The target is the gamma-butyrobetaine hydroxylase-like domain-containing protein from Acinetobacter.

Target sequence: MQNEPNSIEFDPHSQMIQFIWSDDDLTLAFQPHQLRLHCPCAFCRAQRVRQPFFVVQEDITVKAINSQRYGVQICFSDGHDKGIFPWSYLKEIA

Starting binder sequence: QFFFFEFYLEALEDEDVSVNVFEILFENVKFELEELKKKDPEMAKLYSKLKKKFKKKLKKLKQ

Backbone model:
């Protein structure tokens, strides 16, 4: 079962996204390009196997953040919206 | 892989999942199944059953 954070904070200027598990004294912080590079959708996972030199634009931004009980959908400025990040996956890629 | 299989099962069991999110997850399950047919037929059997359950739930969410 995925452990939902107590809060998600997003700063539109810096584009920093923070996931906060206050009960566990844990804060994970990401830039959008970090999340886009590690997008867990099945297409992106297959692409990383086939194209190991795949790069993500460092200036990519986040257009939407939609949390669910088991993870978070993050929609990026390149139009990619298929990434739904399990909470435990965020801890893995941090 | 098995980690994402369990993740998809959580979405299948979520009574409050939005139609839009569930449709995205269904597309992911379908794509994963086709990749698995090529490289892990045993896991593809599990994903085939998962796909059927996603299809049934999606029909219920759209009614």
């Amino acid at each position: 079962m995925q452990n939902e954070p107590n809060s998600i904070e997003f700063d539109p200027h810096s584009q920093m996204i923070q996931f906060i598990w206050s009960d566990d004294d844990l804060t994970l912080a990401f830039q959008p390009h970090q999340l886009r590079l590690h997008c867990p959708c099945a297409f992106c996972r297959a692409q990383r196997v086939r194209q190991p030199f795949f790069v993500v634009q460092e200036d990519i931004t986040v257009k939407a953040i939609n949390s669910q009980r088991y993870g978070v959908q993050i929609c990026f400025s390149d139009g990619h919206d298929k990434g739904i990040f399990p909470w435990s996956y965020l801890k893995e890629i941090a | 892989q098995f980690f994402f299989f369990e993740f998809y099962l959580e979405a299948l069991e979520d009574e409050d999942v939005s139609v839009n999110v569930f449709e995205i997850l269904f597309e992911n399950v379908k794509f994963e199944l086709e990749e698995l047919k090529k490289k892990d037929p045993e896991m593809a059997k599990l994903y085939s059953k998962l796909k059927k359950k996603f299809k049934k739930k999606l029909k219920k969410l759209k009614q």

All structures and binding outcomes described here come from computed models of the complex, not from measurement.

## Candidate 1: Phe3Met and Ser18Asp

Both edits fall in binder loops, where Phe3 packs against target Pro86 and Tyr89 and Ser18 grazes target Gln68. The pair is predicted to enhance affinity, and this candidate becomes the current lead. Met3 lies against target Ser88 and Tyr89, Asp18 brushes target Asn66 and Gln68, and binder Val17 gains contact with target Tyr70. A flexible methionine may settle well here, but neither edit can be credited alone.

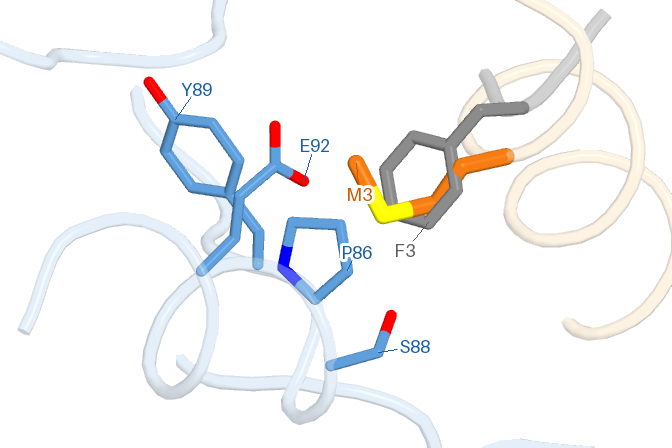
Phe3Met near target Pro86, Ser88, Tyr89 and Glu92, with the old side chain gray, the new one orange and target residues blue. Here and below, any dashes link polar atoms that lie close in one sampled model; the description keeps to bonds found in a majority of the models.

## Candidate 2: Glu32Met

Glu32, in the binder's second helix, rests on target Ala42 and forms a salt bridge with target Arg45. With Glu32Met, the target is expected to find the binder a far looser partner. Met32 still touches Ala42 but cannot pair with the arginine, which probably explains much of the loss. Binder Val17 and Leu25 also leave target Tyr70.

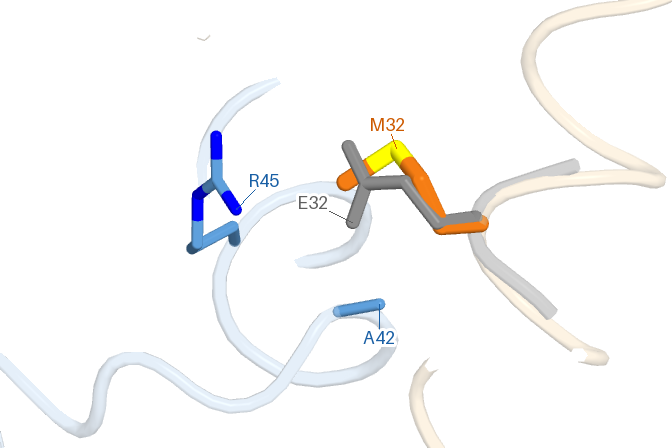
Glu32Met beside target Ala42 and Arg45.

## Candidate 3: Glu32Pro

Proline replaces the same binder glutamate, the partner of target Arg45. Predicted binding deteriorates sharply. Pro32 only skims Arg45, and although the backbone of binder Asn28 gains a hydrogen bond to that arginine, binder Phe4 loses contact with it. Proline may distort the helix, but the missing charge is the likely common cause at position 32.

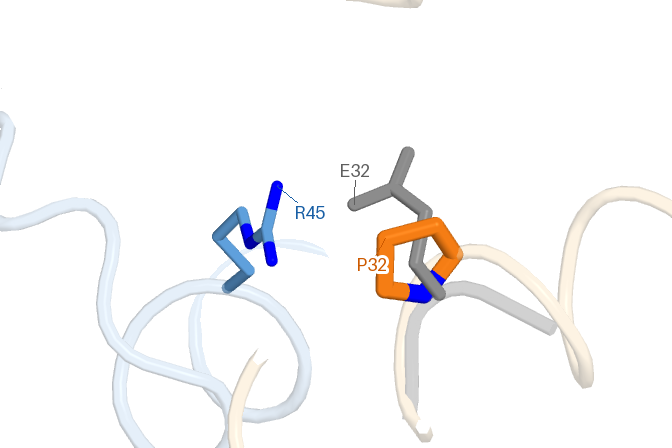
Glu32Pro near target Arg45, with the old binder laid onto the new pose.

## Candidate 4: Phe4Pro

Phe4, in the binder's first helix, spreads across target Pro40, Arg45, Pro86 and Tyr89. In the Phe4Pro variant, the binder's modelled hold on the target is weaker. Pro4 reaches only Pro86, while binder Met3 shifts toward target Pro40 and Pro86. The small proline ring probably cannot cover the surface that phenylalanine did.

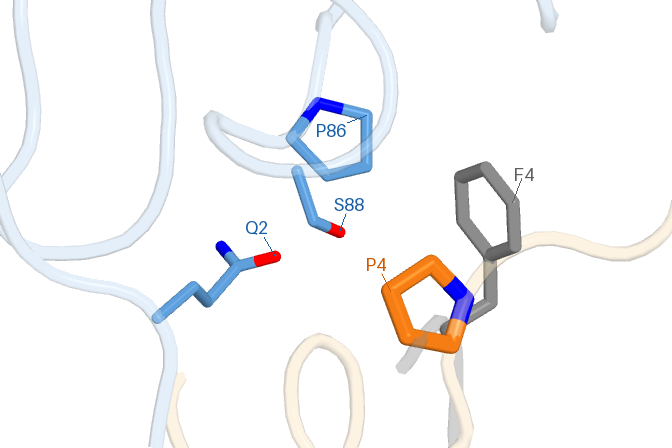
Phe4Pro near target Gln2, Pro86 and Ser88, with the old binder laid onto the new pose.

## Candidate 5: Glu10Gly and Leu25Lys

Glu10, in the binder's first helix, lies against target Met1 and Gln2 and hydrogen-bonds to the Gln2 backbone. Leu25, in the second, contacts target Tyr70 and Ile84. Against the current lead, this candidate likely loses on predicted binding by a wide margin. No reliable pose emerges. Glycine cannot make the side-chain hydrogen bond, and lysine brings charge to a hydrophobic patch, so either could be responsible.

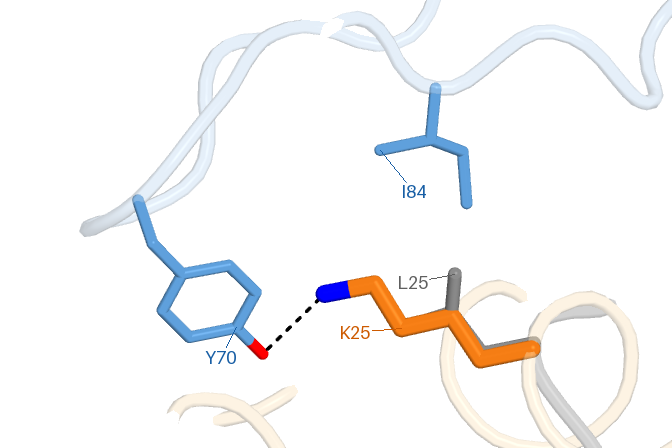
Leu25Lys with target Tyr70 and Ile84.

## Candidate 6: Glu10Pro and Ala11Pro

Binder Glu10 holds target Met1 and Gln2, and the adjacent Ala11 sits against target Tyr70. The double edit is predicted to reduce affinity. Both prolines touch Tyr70, but position 10 no longer engages the target's N-terminus. Consecutive prolines, lacking backbone amide hydrogens, may also unsettle the first helix.

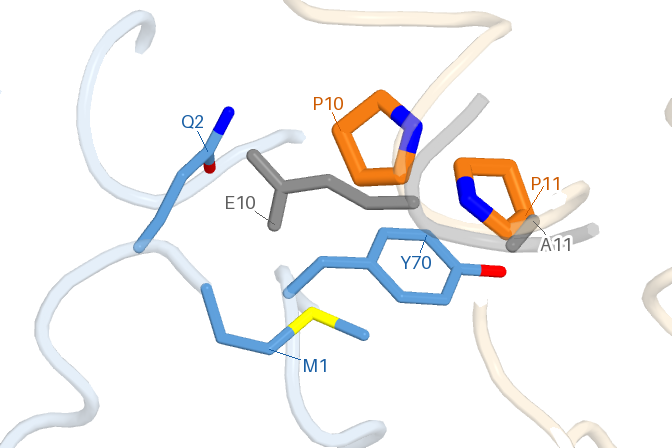
Glu10Pro and Ala11Pro near target Met1, Gln2 and Tyr70.

## Candidate 7: Val21Ala and Leu25Met

In the binder's second helix, Val21 contacts target Gln68 and Ile84, and Leu25 contacts target Tyr70 and Ile84. With these edits, the target is expected to find the binder a looser partner. Met25 keeps the leucine's contacts, whereas Ala21 no longer reaches Ile84. Thinner hydrophobic cover over Ile84 is a plausible cause, though the edits are not separated.

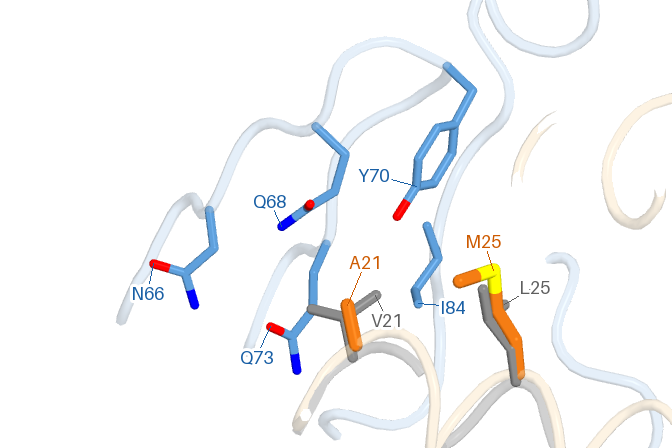
Val21Ala and Leu25Met among target Asn66, Gln68, Tyr70, Gln73 and Ile84.

## Candidate 8: Phe7Tyr and Val17Pro

Phe7, in the binder's first helix, packs against target Tyr70, Ile84 and Pro86, and the loop residue Val17 also meets Tyr70. Predicted binding improves, and both edits carry forward in the current lead. Tyr7 contacts target Gln2, Tyr70 and Pro86, while Pro17 lightly touches target Gln68 and Tyr70. Binder Phe2 takes over target Ser88 and Tyr89 from Met3, and Pro86 from Phe4. Tyrosine's hydroxyl may suit the polar edge of this site and proline may stiffen the loop, but their shares are unknown.

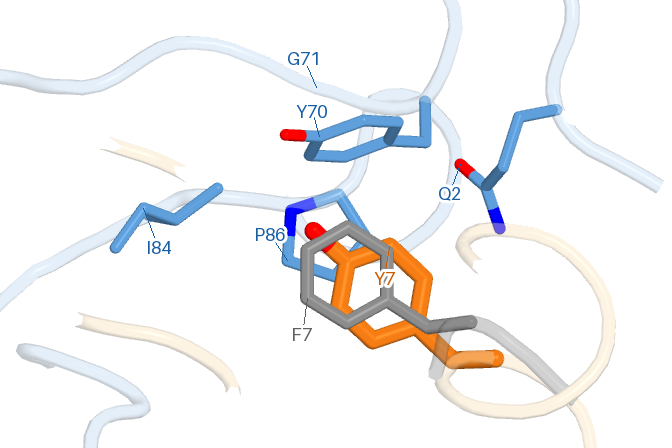
Phe7Tyr among target Gln2, Tyr70, Ile84 and Pro86.

## Candidate 9: Val21Ile

Binder Val21 now nestles among target Gln68, Tyr70, Gln73 and Ile84. In the Val21Ile variant, the binder's predicted hold is essentially unchanged, and the current lead stays. Ile21 retains these contacts except Tyr70. The site appears to accept a slightly larger branched side chain without rewarding it.

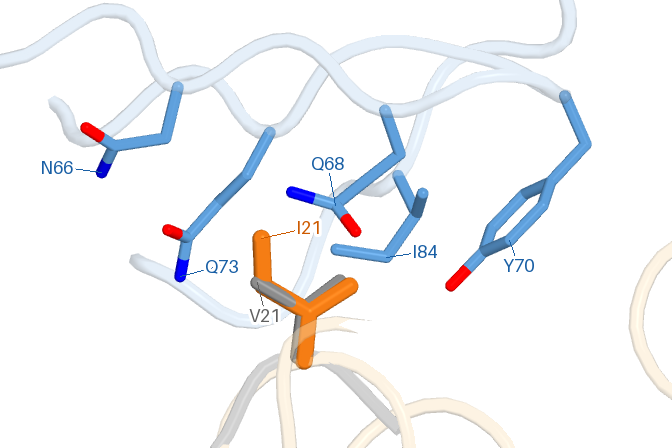
Val21Ile among target Gln68, Tyr70, Gln73 and Ile84.

## Candidate 10: Glu27Tyr and Asn28Met

In the binder's second helix, Glu27 grazes target Phe43, while Asn28 rests on target Cys41 and Ala42 and hydrogen-bonds to the Ala42 backbone. Against the current lead, the pair likely loses heavily on modelled binding. Tyr27 just reaches Ala42, and Met28 moves onto target Pro40 and Cys41 without the hydrogen bond. Binder Phe2 also leaves target Pro86, Ser88 and Glu92. The lost polar anchor is a likely cause, although Tyr27 may contribute.

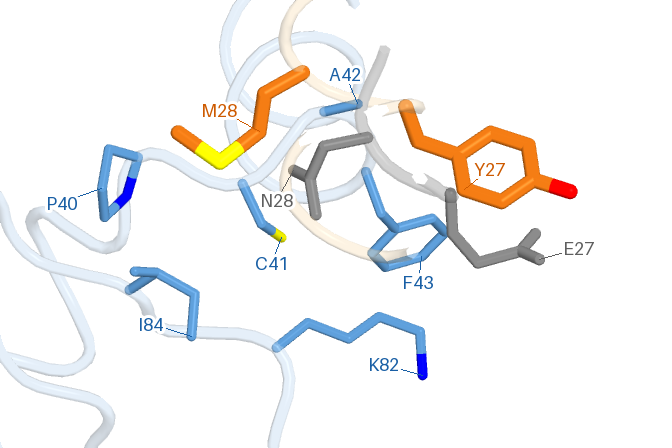
Glu27Tyr and Asn28Met near target Pro40, Cys41, Ala42 and Phe43.

## Candidate 11: Phe31Trp

Phe31, in the binder's second helix, covers Ala42, Phe43 and Ala46 on a target helix. Phe31Trp is predicted to reduce affinity greatly. Trp31 keeps the alanines but loses Phe43, and binder Asn28 and Glu32 no longer pack against target Ala42. The larger ring probably fits poorly and displaces its neighbours.

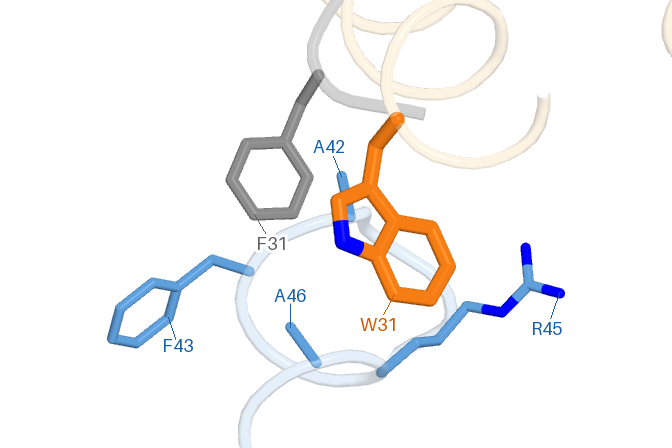
Phe31Trp against target Ala42, Phe43, Arg45 and Ala46.

## Candidate 12: Ala11Gly and Phe31Tyr

Binder Ala11 touches target Tyr70, and binder Phe31 lies over target Ala42, Phe43 and Ala46. With both edits, the target is expected to find the binder a much looser partner. The model gives no dependable pose. Position 31 may tolerate no addition to its ring, consistent with the tryptophan result, but glycine could also weaken the first helix.

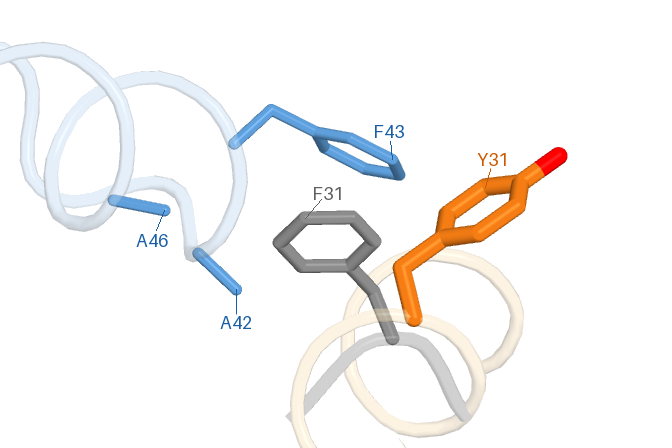
Phe31Tyr near target Ala42, Phe43 and Ala46, with the variant laid onto the earlier design's pose.

## Candidate 13: Phe4Glu and Ile24Asp

Binder Phe4 contacts target Pro40 and Arg45, and Ile24, in the second helix, contacts target Lys82 and Ile84. Predicted binding deteriorates severely. The binder cannot be placed with confidence. Although each acid replaces a residue beside a basic target side chain, both positions probably depend on nonpolar packing, and the blame cannot be divided.

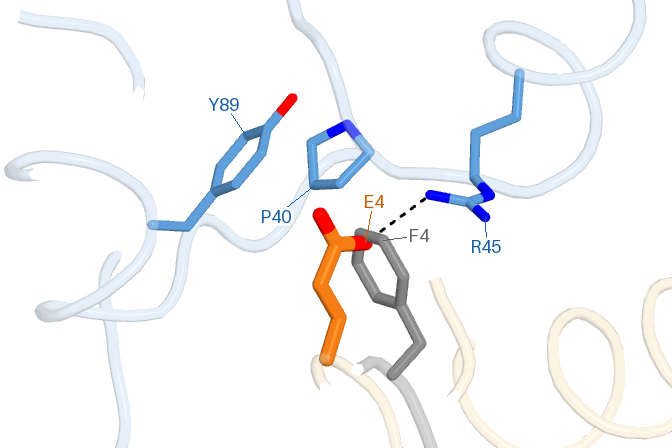
Phe4Glu with target Pro40, Arg45 and Tyr89.

## Candidate 14: Gln1Arg and Glu10Ile

Binder Gln1 brushes target Glu92, while binder Glu10 contacts target Met1 and hydrogen-bonds to the Gln2 backbone. In this variant, the binder's computed hold is weaker. Arg1 forms no salt bridge with Glu92, Ile10 only grazes target Tyr70, and binder Tyr7 loses target Gln2. Releasing the target's N-terminus is the more likely cause.

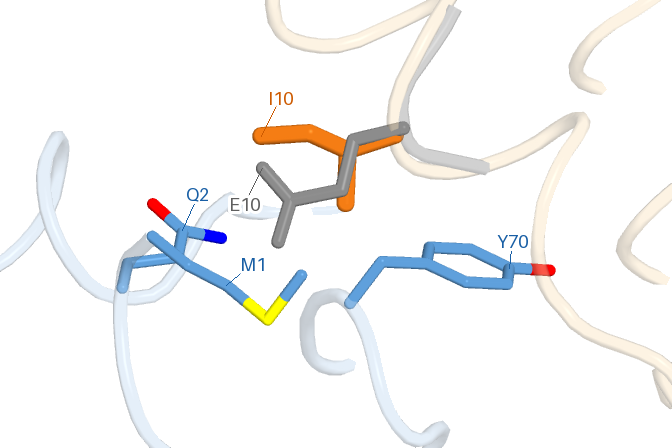
Glu10Ile near target Met1, Gln2 and Tyr70.

## Candidate 15: Asn28Asp

Binder Asn28 sits against target Cys41 and Ala42, with a hydrogen bond to the Ala42 backbone. Against the current lead, Asn28Asp likely wins on predicted binding, and it is carried forward. Asp28 keeps the same contacts. Hydrogen bonds appear elsewhere, from binder Tyr7 to the target Ile84 backbone and from binder Asp18 to target Asn66. The local contacts alone do not explain the gain, but a carboxylate may be a better acceptor for the backbone amide at the start of the target helix.

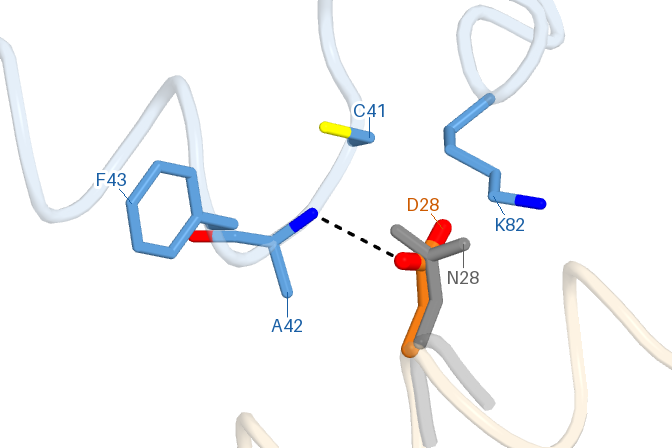
Asn28Asp beside target Cys41, Ala42, Phe43 and Lys82.

## Candidate 16: Glu10Ala

This edit alone shortens binder Glu10, which engages target Met1 and Gln2. It is predicted to reduce affinity. Ala10 only skims target Tyr70, and binder Phe2 leaves target Pro86, Ser88 and Tyr89. Because alanine favors helices, the loss probably reflects the glutamate's missing contacts, in keeping with the other edits at position 10.

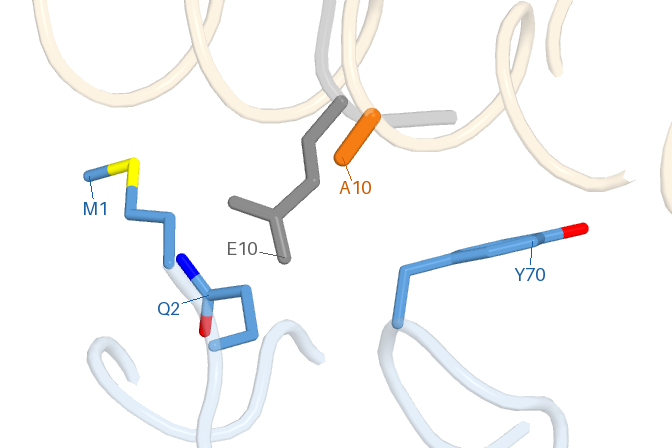
Glu10Ala near target Met1, Gln2 and Tyr70.

## Candidate 17: Asp14Glu and Ile24Glu

The binder loop residue Asp14 lies against target Arg69 and Tyr70, and binder Ile24 against target Lys82 and Ile84. With these edits, the target is expected to find the binder a far looser partner. Glu14 preserves its contacts, while Glu24 forms a salt bridge with Lys82 but abandons Ile84. The ion pair probably cannot repay the lost hydrophobic packing, although Asp14Glu is not tested separately.

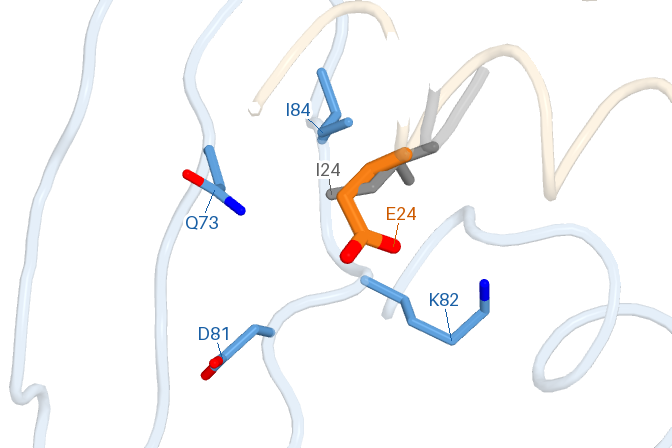
Ile24Glu among target Gln73, Asp81, Lys82 and Ile84.

## Final design

Candidate 15 is the best overall, carrying Phe3Met, Phe7Tyr, Val17Pro, Ser18Asp and Asn28Asp. It is predicted to bind far better than the starting design, with a confidently modelled interface.

Final binder sequence: QFMFFEYYLEALEDEDPDVNVFEILFEDVKFELEELKKKDPEMAKLYSKLKKKFKKKLKKLKQ

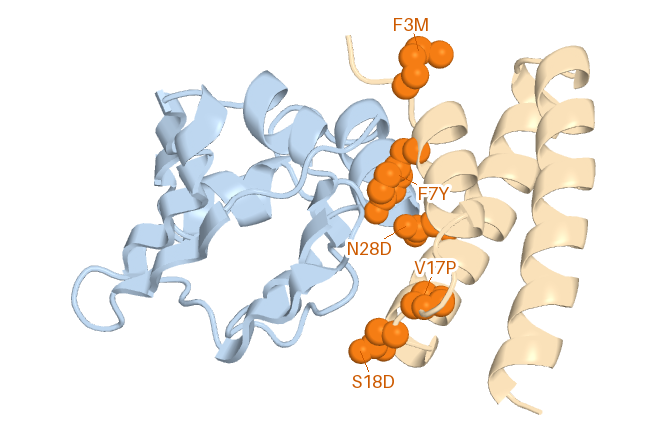
The final complex, with the target pale blue, the binder pale orange and side chains that differ from the start shown as orange spheres.

## What the predictions favor

The predictions favor hydrophobic cover over target Tyr70 and Ile84, supplied by binder Val21 or Ile21, Ile24 and Leu25. Aromatic rings suit the adjoining surface, with binder Phe2, Phe4 and Tyr7 spanning target Pro40, Pro86 and Tyr89. Binder position 31 prefers phenylalanine against target Ala42, Phe43 and Ala46.

Acidic side chains are favored where they have a specific partner: binder Glu10 at the target Gln2 backbone, Asp28 at the target Ala42 backbone and Glu32 at target Arg45.

The models argue against removing these acids, enlarging Phe31 or putting proline at binder positions 4 and 32. With less certainty, because the edits came in pairs, they disfavor glycine or proline at 10 and 11, a smaller residue at 21, and charge at 4, 24 or 25, even where a salt bridge can form.